The target is Cytidyltransferase-like domain-containing protein.

Target sequence: MKYSMFVGRWQPLHKGHLWLINERLKEGKNVWLAIRDVKPDENNPWTAEEIEKMIHEGELKDLISDGRVVTSIIPDIESINYGRGVGYDIIEHIPPNEIGEISATSIRDQMRKDGKL

Starting antibody Fv, numbered sequentially along each chain: VH: EVQLLESGGGLVQPGGSLRLSCAASGFTFSLYSMSWVRQAPGKGLEWVSSITVLLDDTYYADSVKGRFTISRDNSKNTLYLQMNSLRAEDTAVYYCARGLGLDPGGGLDEPVWGQGTTVTVSS VL: QAVLTQPASLSASPGASASLTCTLRSGINVGRDSIYWYQQKPGSPPQYLLRYYSDSFKQQGSGVPSRFSGSKDASANAGILLISGLQSEDEADYYCMIRHKSAYVFGGGTKLTVL

Backbone model:
Amino acid sequence: MKYSMFVGRWQPLHKGHLWLINERLKEGKNVWLAIRDVKPDENNPWTAEEIEKMIHEGELKDLISDGRVVTSIIPDIESINYGRGVGYDIIEHIPPNEIGEISATSIRDQMRKDGKL
Amino acid sequence: EVQLLESGGGLVQPGGSLRLSCAASGFTFSLYSMSWVRQAPGKGLEWVSSITVLLDDTYYADSVKGRFTISRDNSKNTLYLQMNSLRAEDTAVYYCARGLGLDPGGGLDEPVWGQGTTVTVSS
Amino acid sequence: QAVLTQPASLSASPGASASLTCTLRSGINVGRDSIYWYQQKPGSPPQYLLRYYSDSFKQQGSGVPSRFSGSKDASANAGILLISGLQSEDEADYYCMIRHKSAYVFGGGTKLTVL
Repeated sequence: MKYSMFVGRWQPLHKGHLWLINERLKEGKNVWLAIRDVKPDENNPWTAEEIEKMIHEGELKDLISDGRVVTSIIPDIESINYGRGVGYDIIEHIPPNEIGEISATSIRDQMRKDGKL
Repeated sequence: EVQLLESGGGLVQPGGSLRLSCAASGFTFSLYSMSWVRQAPGKGLEWVSSITVLLDDTYYADSVKGRFTISRDNSKNTLYLQMNSLRAEDTAVYYCARGLGLDPGGGLDEPVWGQGTTVTVSS
Repeated sequence: QAVLTQPASLSASPGASASLTCTLRSGINVGRDSIYWYQQKPGSPPQYLLRYYSDSFKQQGSGVPSRFSGSKDASANAGILLISGLQSEDEADYYCMIRHKSAYVFGGGTKLTVL
């Protein structure tokens, strides 16, 4: 079984990310969310394990239970390297502007203003 | 400001049909799962149906399966509930809800409830 | 065999604490579910209070005072809503909710009377 892979910190996963994931789901593809294992800091307030739990408890819960979405924690990365003739597609999804403006930084900033971080 | 405004309630005979609408504003409607929850007079809350942001999957309470259909029109920012073969026990206030506590990361968005629309099924 | 069971009513004095329980049916482990809490006052729609999974995975609703908090009692297989420093405006119906098998399930609700 093959998966459409998305790699990120997901600090946190947000509606903009869901739009991207849904584009692959609409094509009948299964999705793999790879969670970069970053050390907690101001820009990464949750551990990778906390992020995985948040994702599993969110809107993807049913799709994860059905095997359409899988998650895994991976070592942090600084680059993705490939040679000629990789056996998979590299796809850029370009969302509508209002979706593309959704950012994890803005969400975290609002959470701090609200006393939730 | 996020707002949900239900409409389409009324008095209907058993076996009849109604279509409820929920007009949404103040958020990007297509990015949120939506639900209907009802409350019979003097009773507790009962989830009726949901439509998810992912694949527009639909889910129904057993009590309404086969009779009710949830749908939405993202171009009109409107959620619908088509209710067919209505019974006296369907008498309730019907609330539109954004999310019911669902969010992408489990705790970042909050549920928002509408004011409700009353459905009365009586001879 | 209700999925969620709440006591029908509870009374407590102003300034005291109230502990509202939401007991899950045998076969559903409270440790594996987020427990959502809603407040409803007469003539109004429900309002979100909070969600509790664990001390590291929880959410307070916007504008909800810190005197509202969630917890779990694993030995009783129950979610708990604690309201400390009770005020008269806390008199309301309180519902718990979980997501179970792609459905949302509400408890029957607890009517809290203050004084």

All structures and binding effects here are computed by a model, and none is measured.

Carrying light-chain R99->K, the binder is predicted to bind worse than the starting design, our initial template. In CDR-L3, R99 forms a salt bridge with target D62. Lysine keeps the positive charge, so charge alone seems insufficient, but the mutant's structure is too uncertain to show what is missing. The template stays as it is.

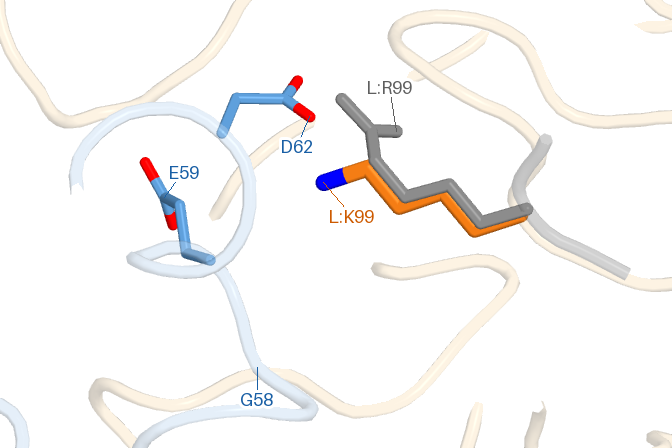
Light-chain R99->K, with the old side chain in gray, the new one in orange and target G58, E59 and D62 in blue. These views use one predicted model apiece and draw its polar contacts as dashes; some don't hold up in repeat predictions, and the text doesn't count them.

The binder is changed by light-chain R99->H, and predicted binding improves. Histidine trades the salt bridge with target D62 for a hydrogen bond, while light-chain D33 gains a salt bridge with target K61. A compact polar ring may let these surfaces settle together better than a long, flexible arginine or lysine does. This mutant becomes the template.

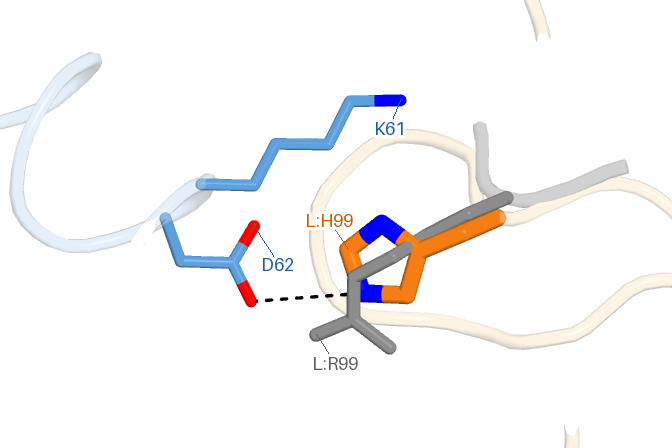
Light-chain R99->H beside target K61 and D62.

With heavy-chain L54->T in place, the binder is expected to bind far worse. L54 in CDR-H2 nestles against target N22, E59, L60 and L63, whereas threonine reaches only L63. Elsewhere, heavy-chain V53 loses its backbone hydrogen bond to target N22, and heavy-chain L108 comes away from target I107 and M111. A short, polar side chain probably cannot fill this partly hydrophobic site, so L54 stays.

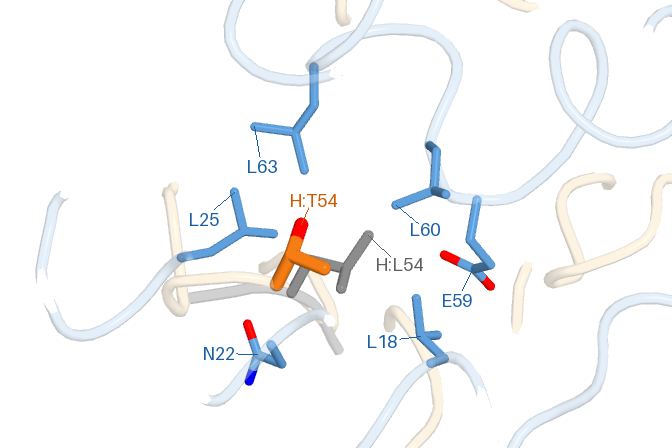
Heavy-chain L54->T among target L18, N22, L25, E59, L60 and L63.

Carrying heavy-chain G105->R, the binder falls far below the template in predicted binding. This CDR-H3 glycine only grazes target L13 and M54, and the arginine mutant cannot be placed reliably. Glycine may matter because it takes up little room or allows an unusual backbone turn, though the contacts do not settle the question. The template keeps G105.

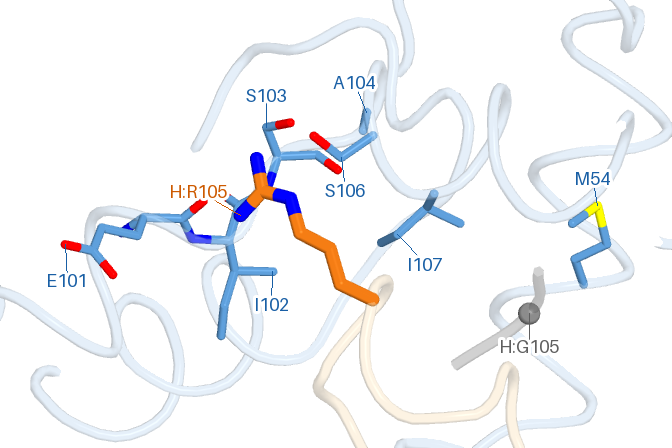
Heavy-chain G105->R laid onto the template's pose, near target M54, I102, S103, S106 and I107.

The substitution light-chain S34->G has essentially no net effect on modelled binding. S34 in CDR-L1 hydrogen-bonds to target E57, which glycine merely brushes. That bond appears to be worth little, perhaps because water can satisfy the glutamate about as well. The substitution is not carried forward.

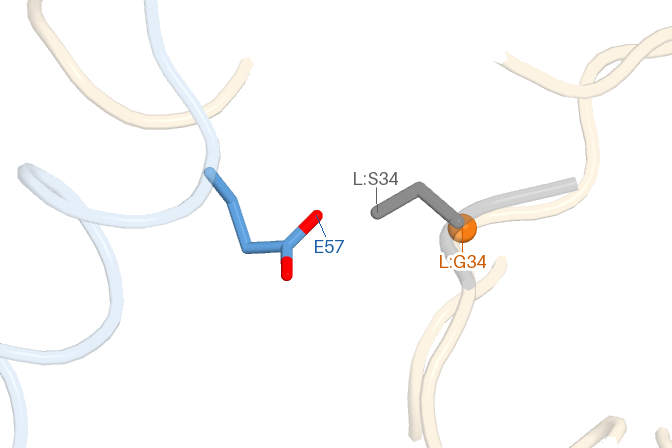
Light-chain S34->G next to target E57.

With heavy-chain D103->Y in place, the binder is predicted to hold the target far more weakly. In the template, this CDR-H3 aspartate makes only light contact with target E57, G58 and E59. The mutant yields no trustworthy structure, so we can only suspect that a bulky ring crowds the site or reshapes the loop. D103 stays, a reminder that sparse contacts do not make a position free to change.

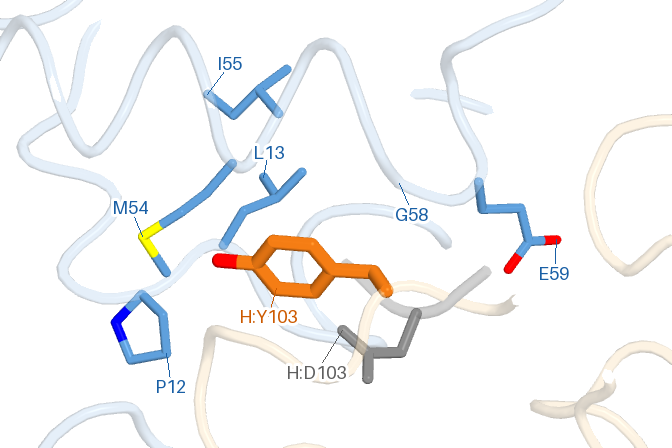
Heavy-chain D103->Y with target P12, L13, M54, I55, G58 and E59.

Carrying heavy-chain L55->T, the binder is computed to bind far worse than the template. L55 in CDR-H2 lies against target L25 and K26, and its backbone hydrogen-bonds to target N22. Where threonine would sit is unclear, but it is probably too short and polar to cover the target's leucine and the hydrocarbon stretch of its lysine. L55 is retained.

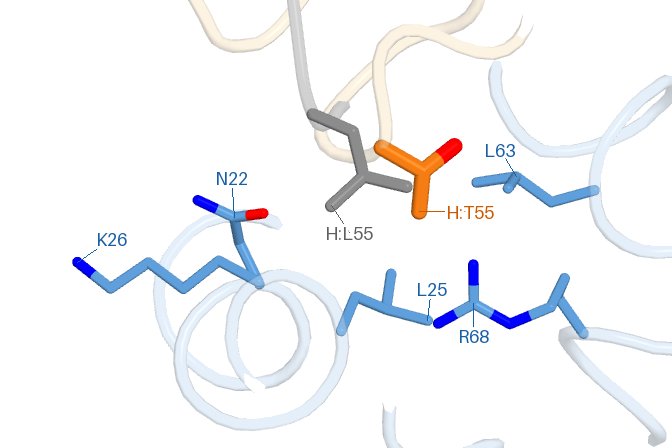
Heavy-chain L55->T near target N22, L25, K26, L63 and R68.

The binder is changed by light-chain F57->K, and what follows is a large drop in predicted binding. The ring of F57 in CDR-L2 rests on target M54 and E57. A lysine might in principle pair with that glutamate, but the model finds no dependable arrangement for the mutant. A flexible, charged chain is likely a poor replacement for a broad nonpolar face against methionine, and it may also be repelled by nearby target K53. The template keeps F57.

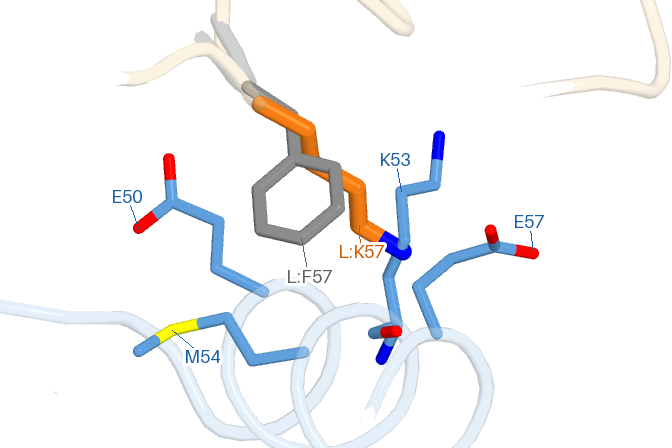
Light-chain F57->K laid onto the template's pose, near target E50, K53, M54 and E57.

With heavy-chain V53->A in place, the binder is expected to bind about as well as the template. The backbone hydrogen bond from this CDR-H2 position to target N22 fades to a glancing contact, and heavy-chain L54 no longer rests on target E59. Since trimming the side chain makes so little difference, valine probably contributes little here. The template is unchanged.

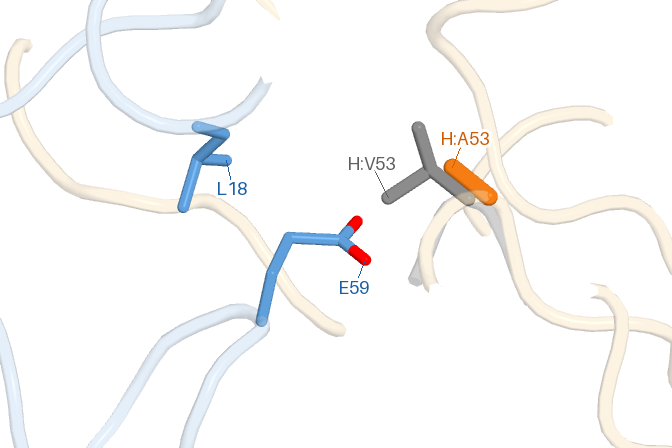
Heavy-chain V53->A beside target L18 and E59.

Carrying heavy-chain P104->A, the binder is predicted to bind better than the template. The CDR-H3 proline sits against target L13, H14, K15 and L18, and the smaller alanine keeps only H14 and L18, so the contacts alone do not explain the gain. Proline restricts the backbone and has no amide hydrogen to donate, and replacing it may let the loop adopt a more comfortable shape. This mutant becomes the template, with heavy-chain A104 joining light-chain H99.

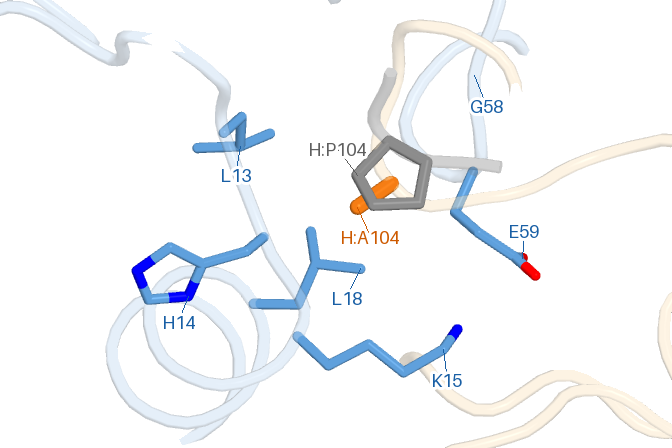
Heavy-chain P104->A among target L13, H14, K15, L18, G58 and E59.

The binder is changed by heavy-chain L108->D, and modelled binding stays about level. L108 in CDR-H3 covers target P12, I107 and M111, while aspartate holds on to I107 alone. Light-chain F57 also loses contact with target K53. Putting a charge beside a nonpolar patch is often costly, so the tolerance suggests that this position is partly open to water. L108 remains in the template.

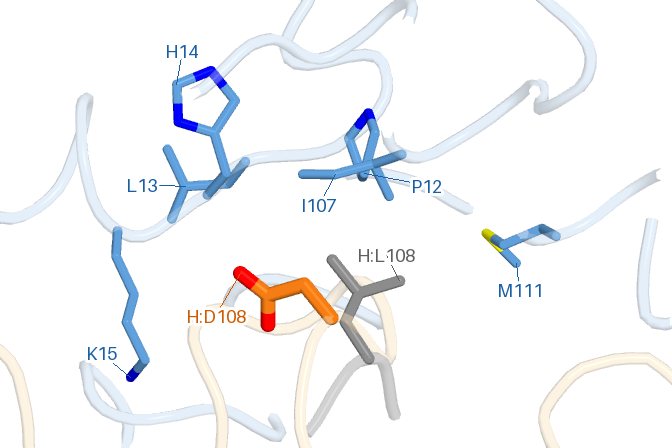
Heavy-chain L108->D near target P12, L13, H14, K15, I107 and M111.

With heavy-chain S33->H in place, the binder is expected to bind worse. S33 in CDR-H1 hydrogen-bonds to target E59, but histidine only skims that residue, and heavy-chain L54 slips off target L60. Although histidine can form hydrogen bonds too, its larger ring may not line up where the small hydroxyl does, and it may nudge the neighboring loop. S33 stays.

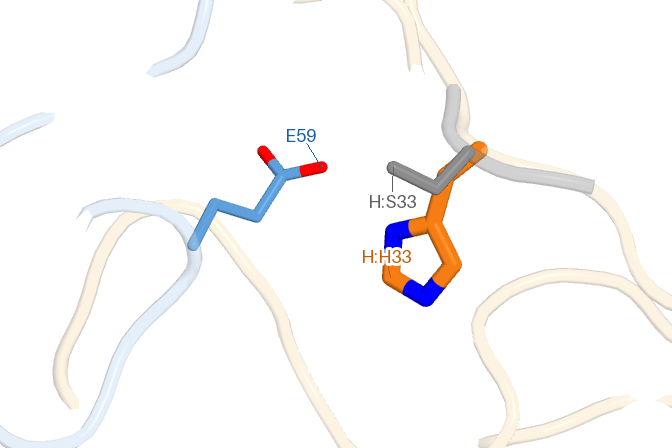
Heavy-chain S33->H next to target E59.

Carrying heavy-chain D109->W, the binder is computed to bind far worse than the template. D109 in CDR-H3 forms a salt bridge with target K15. Tryptophan gives that up and leans on target I107 and M111 instead. Further along the loop, heavy-chain L102 parts from target E59 and heavy-chain A104 from target H14. The new hydrophobic contact apparently cannot make up for a lost charge pair and a disturbed loop, and D109 is retained.

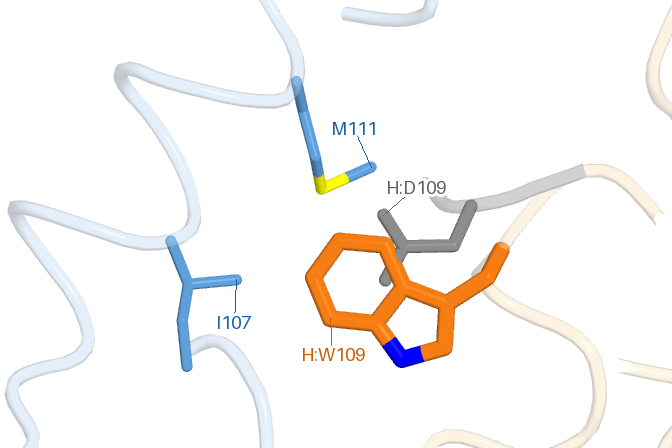
Heavy-chain D109->W, with the template laid onto the mutant's pose, beside target I107 and M111.

The binder is changed by heavy-chain V53->W, and predicted binding strengthens. Where valine offers a backbone hydrogen bond to target N22, tryptophan spreads across target K15, L18 and W19 and hydrogen-bonds to target E59. Its neighbors adjust: heavy-chain L54 gains target L18 and loses target L60, while heavy-chain A104 lets go of target L18. A large ring with its own hydrogen-bond donor seems well matched to a nonpolar helix face with a glutamate close by. This would also explain why alanine and valine fare alike, since both are probably too small to make use of that surface. The substitution is kept.

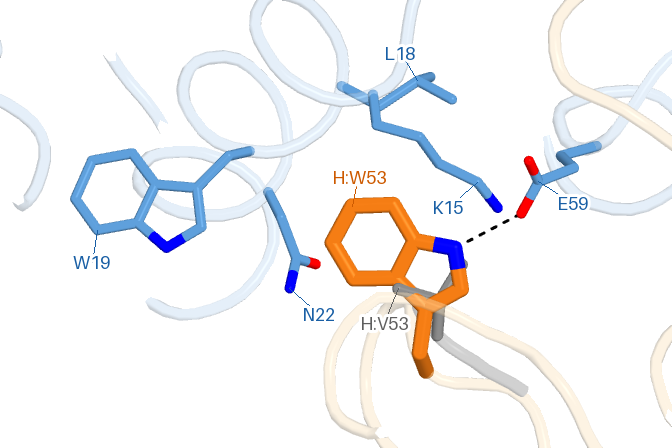
Heavy-chain V53->W among target K15, L18, W19, N22 and E59.

The best design of the series combines light-chain R99->H with heavy-chain V53->W/P104->A. It is predicted to bind far better than the starting design, and its interface is modelled with confidence.

Final sequence: VH: EVQLLESGGGLVQPGGSLRLSCAASGFTFSLYSMSWVRQAPGKGLEWVSSITWLLDDTYYADSVKGRFTISRDNSKNTLYLQMNSLRAEDTAVYYCARGLGLDAGGGLDEPVWGQGTTVTVSS VL: QAVLTQPASLSASPGASASLTCTLRSGINVGRDSIYWYQQKPGSPPQYLLRYYSDSFKQQGSGVPSRFSGSKDASANAGILLISGLQSEDEADYYCMIHHKSAYVFGGGTKLTVL

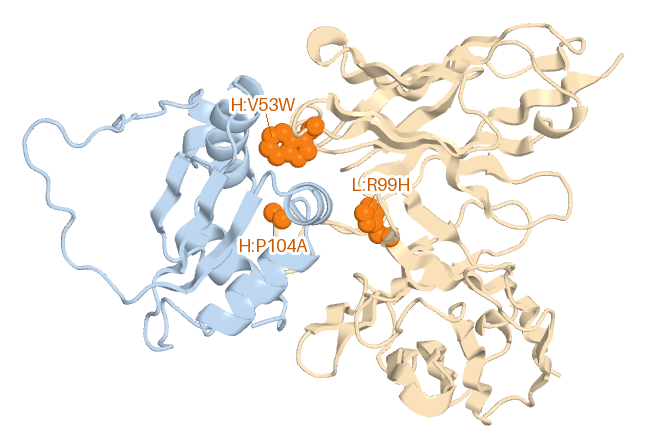
The whole final complex, with the target in pale blue, the binder in pale orange and the side chains that differ from the start as orange spheres.

For this target, the predictions favor large hydrophobic side chains in CDR-H2. Heavy-chain W53 covers target K15, L18 and W19, heavy-chain L54 fits among target L18, N22, E59 and L63, and heavy-chain L55 lies along target L25 and K26. On the light chain, they favor the aromatic F57 against target M54 and E57, and histidine over arginine or lysine at position 99, facing target D62.

In CDR-H3, the preference is for small residues at heavy-chain positions 104 and 105. In the final model, the backbone of heavy-chain A104 hydrogen-bonds to target E59. The aspartates at heavy-chain 103 and 109 are worth keeping, as is the small heavy-chain S33 in CDR-H1, while light-chain S34 and heavy-chain L108 each tolerate the one replacement tried.

The predictions argue against threonine in place of either CDR-H2 leucine, lysine in place of light-chain F57, and bulky side chains at heavy-chain 33, 103, 105 or 109. Among these mutants, extra bulk pays off only at heavy-chain 53, where the target appears to offer both a nonpolar surface and a hydrogen-bond partner to receive it.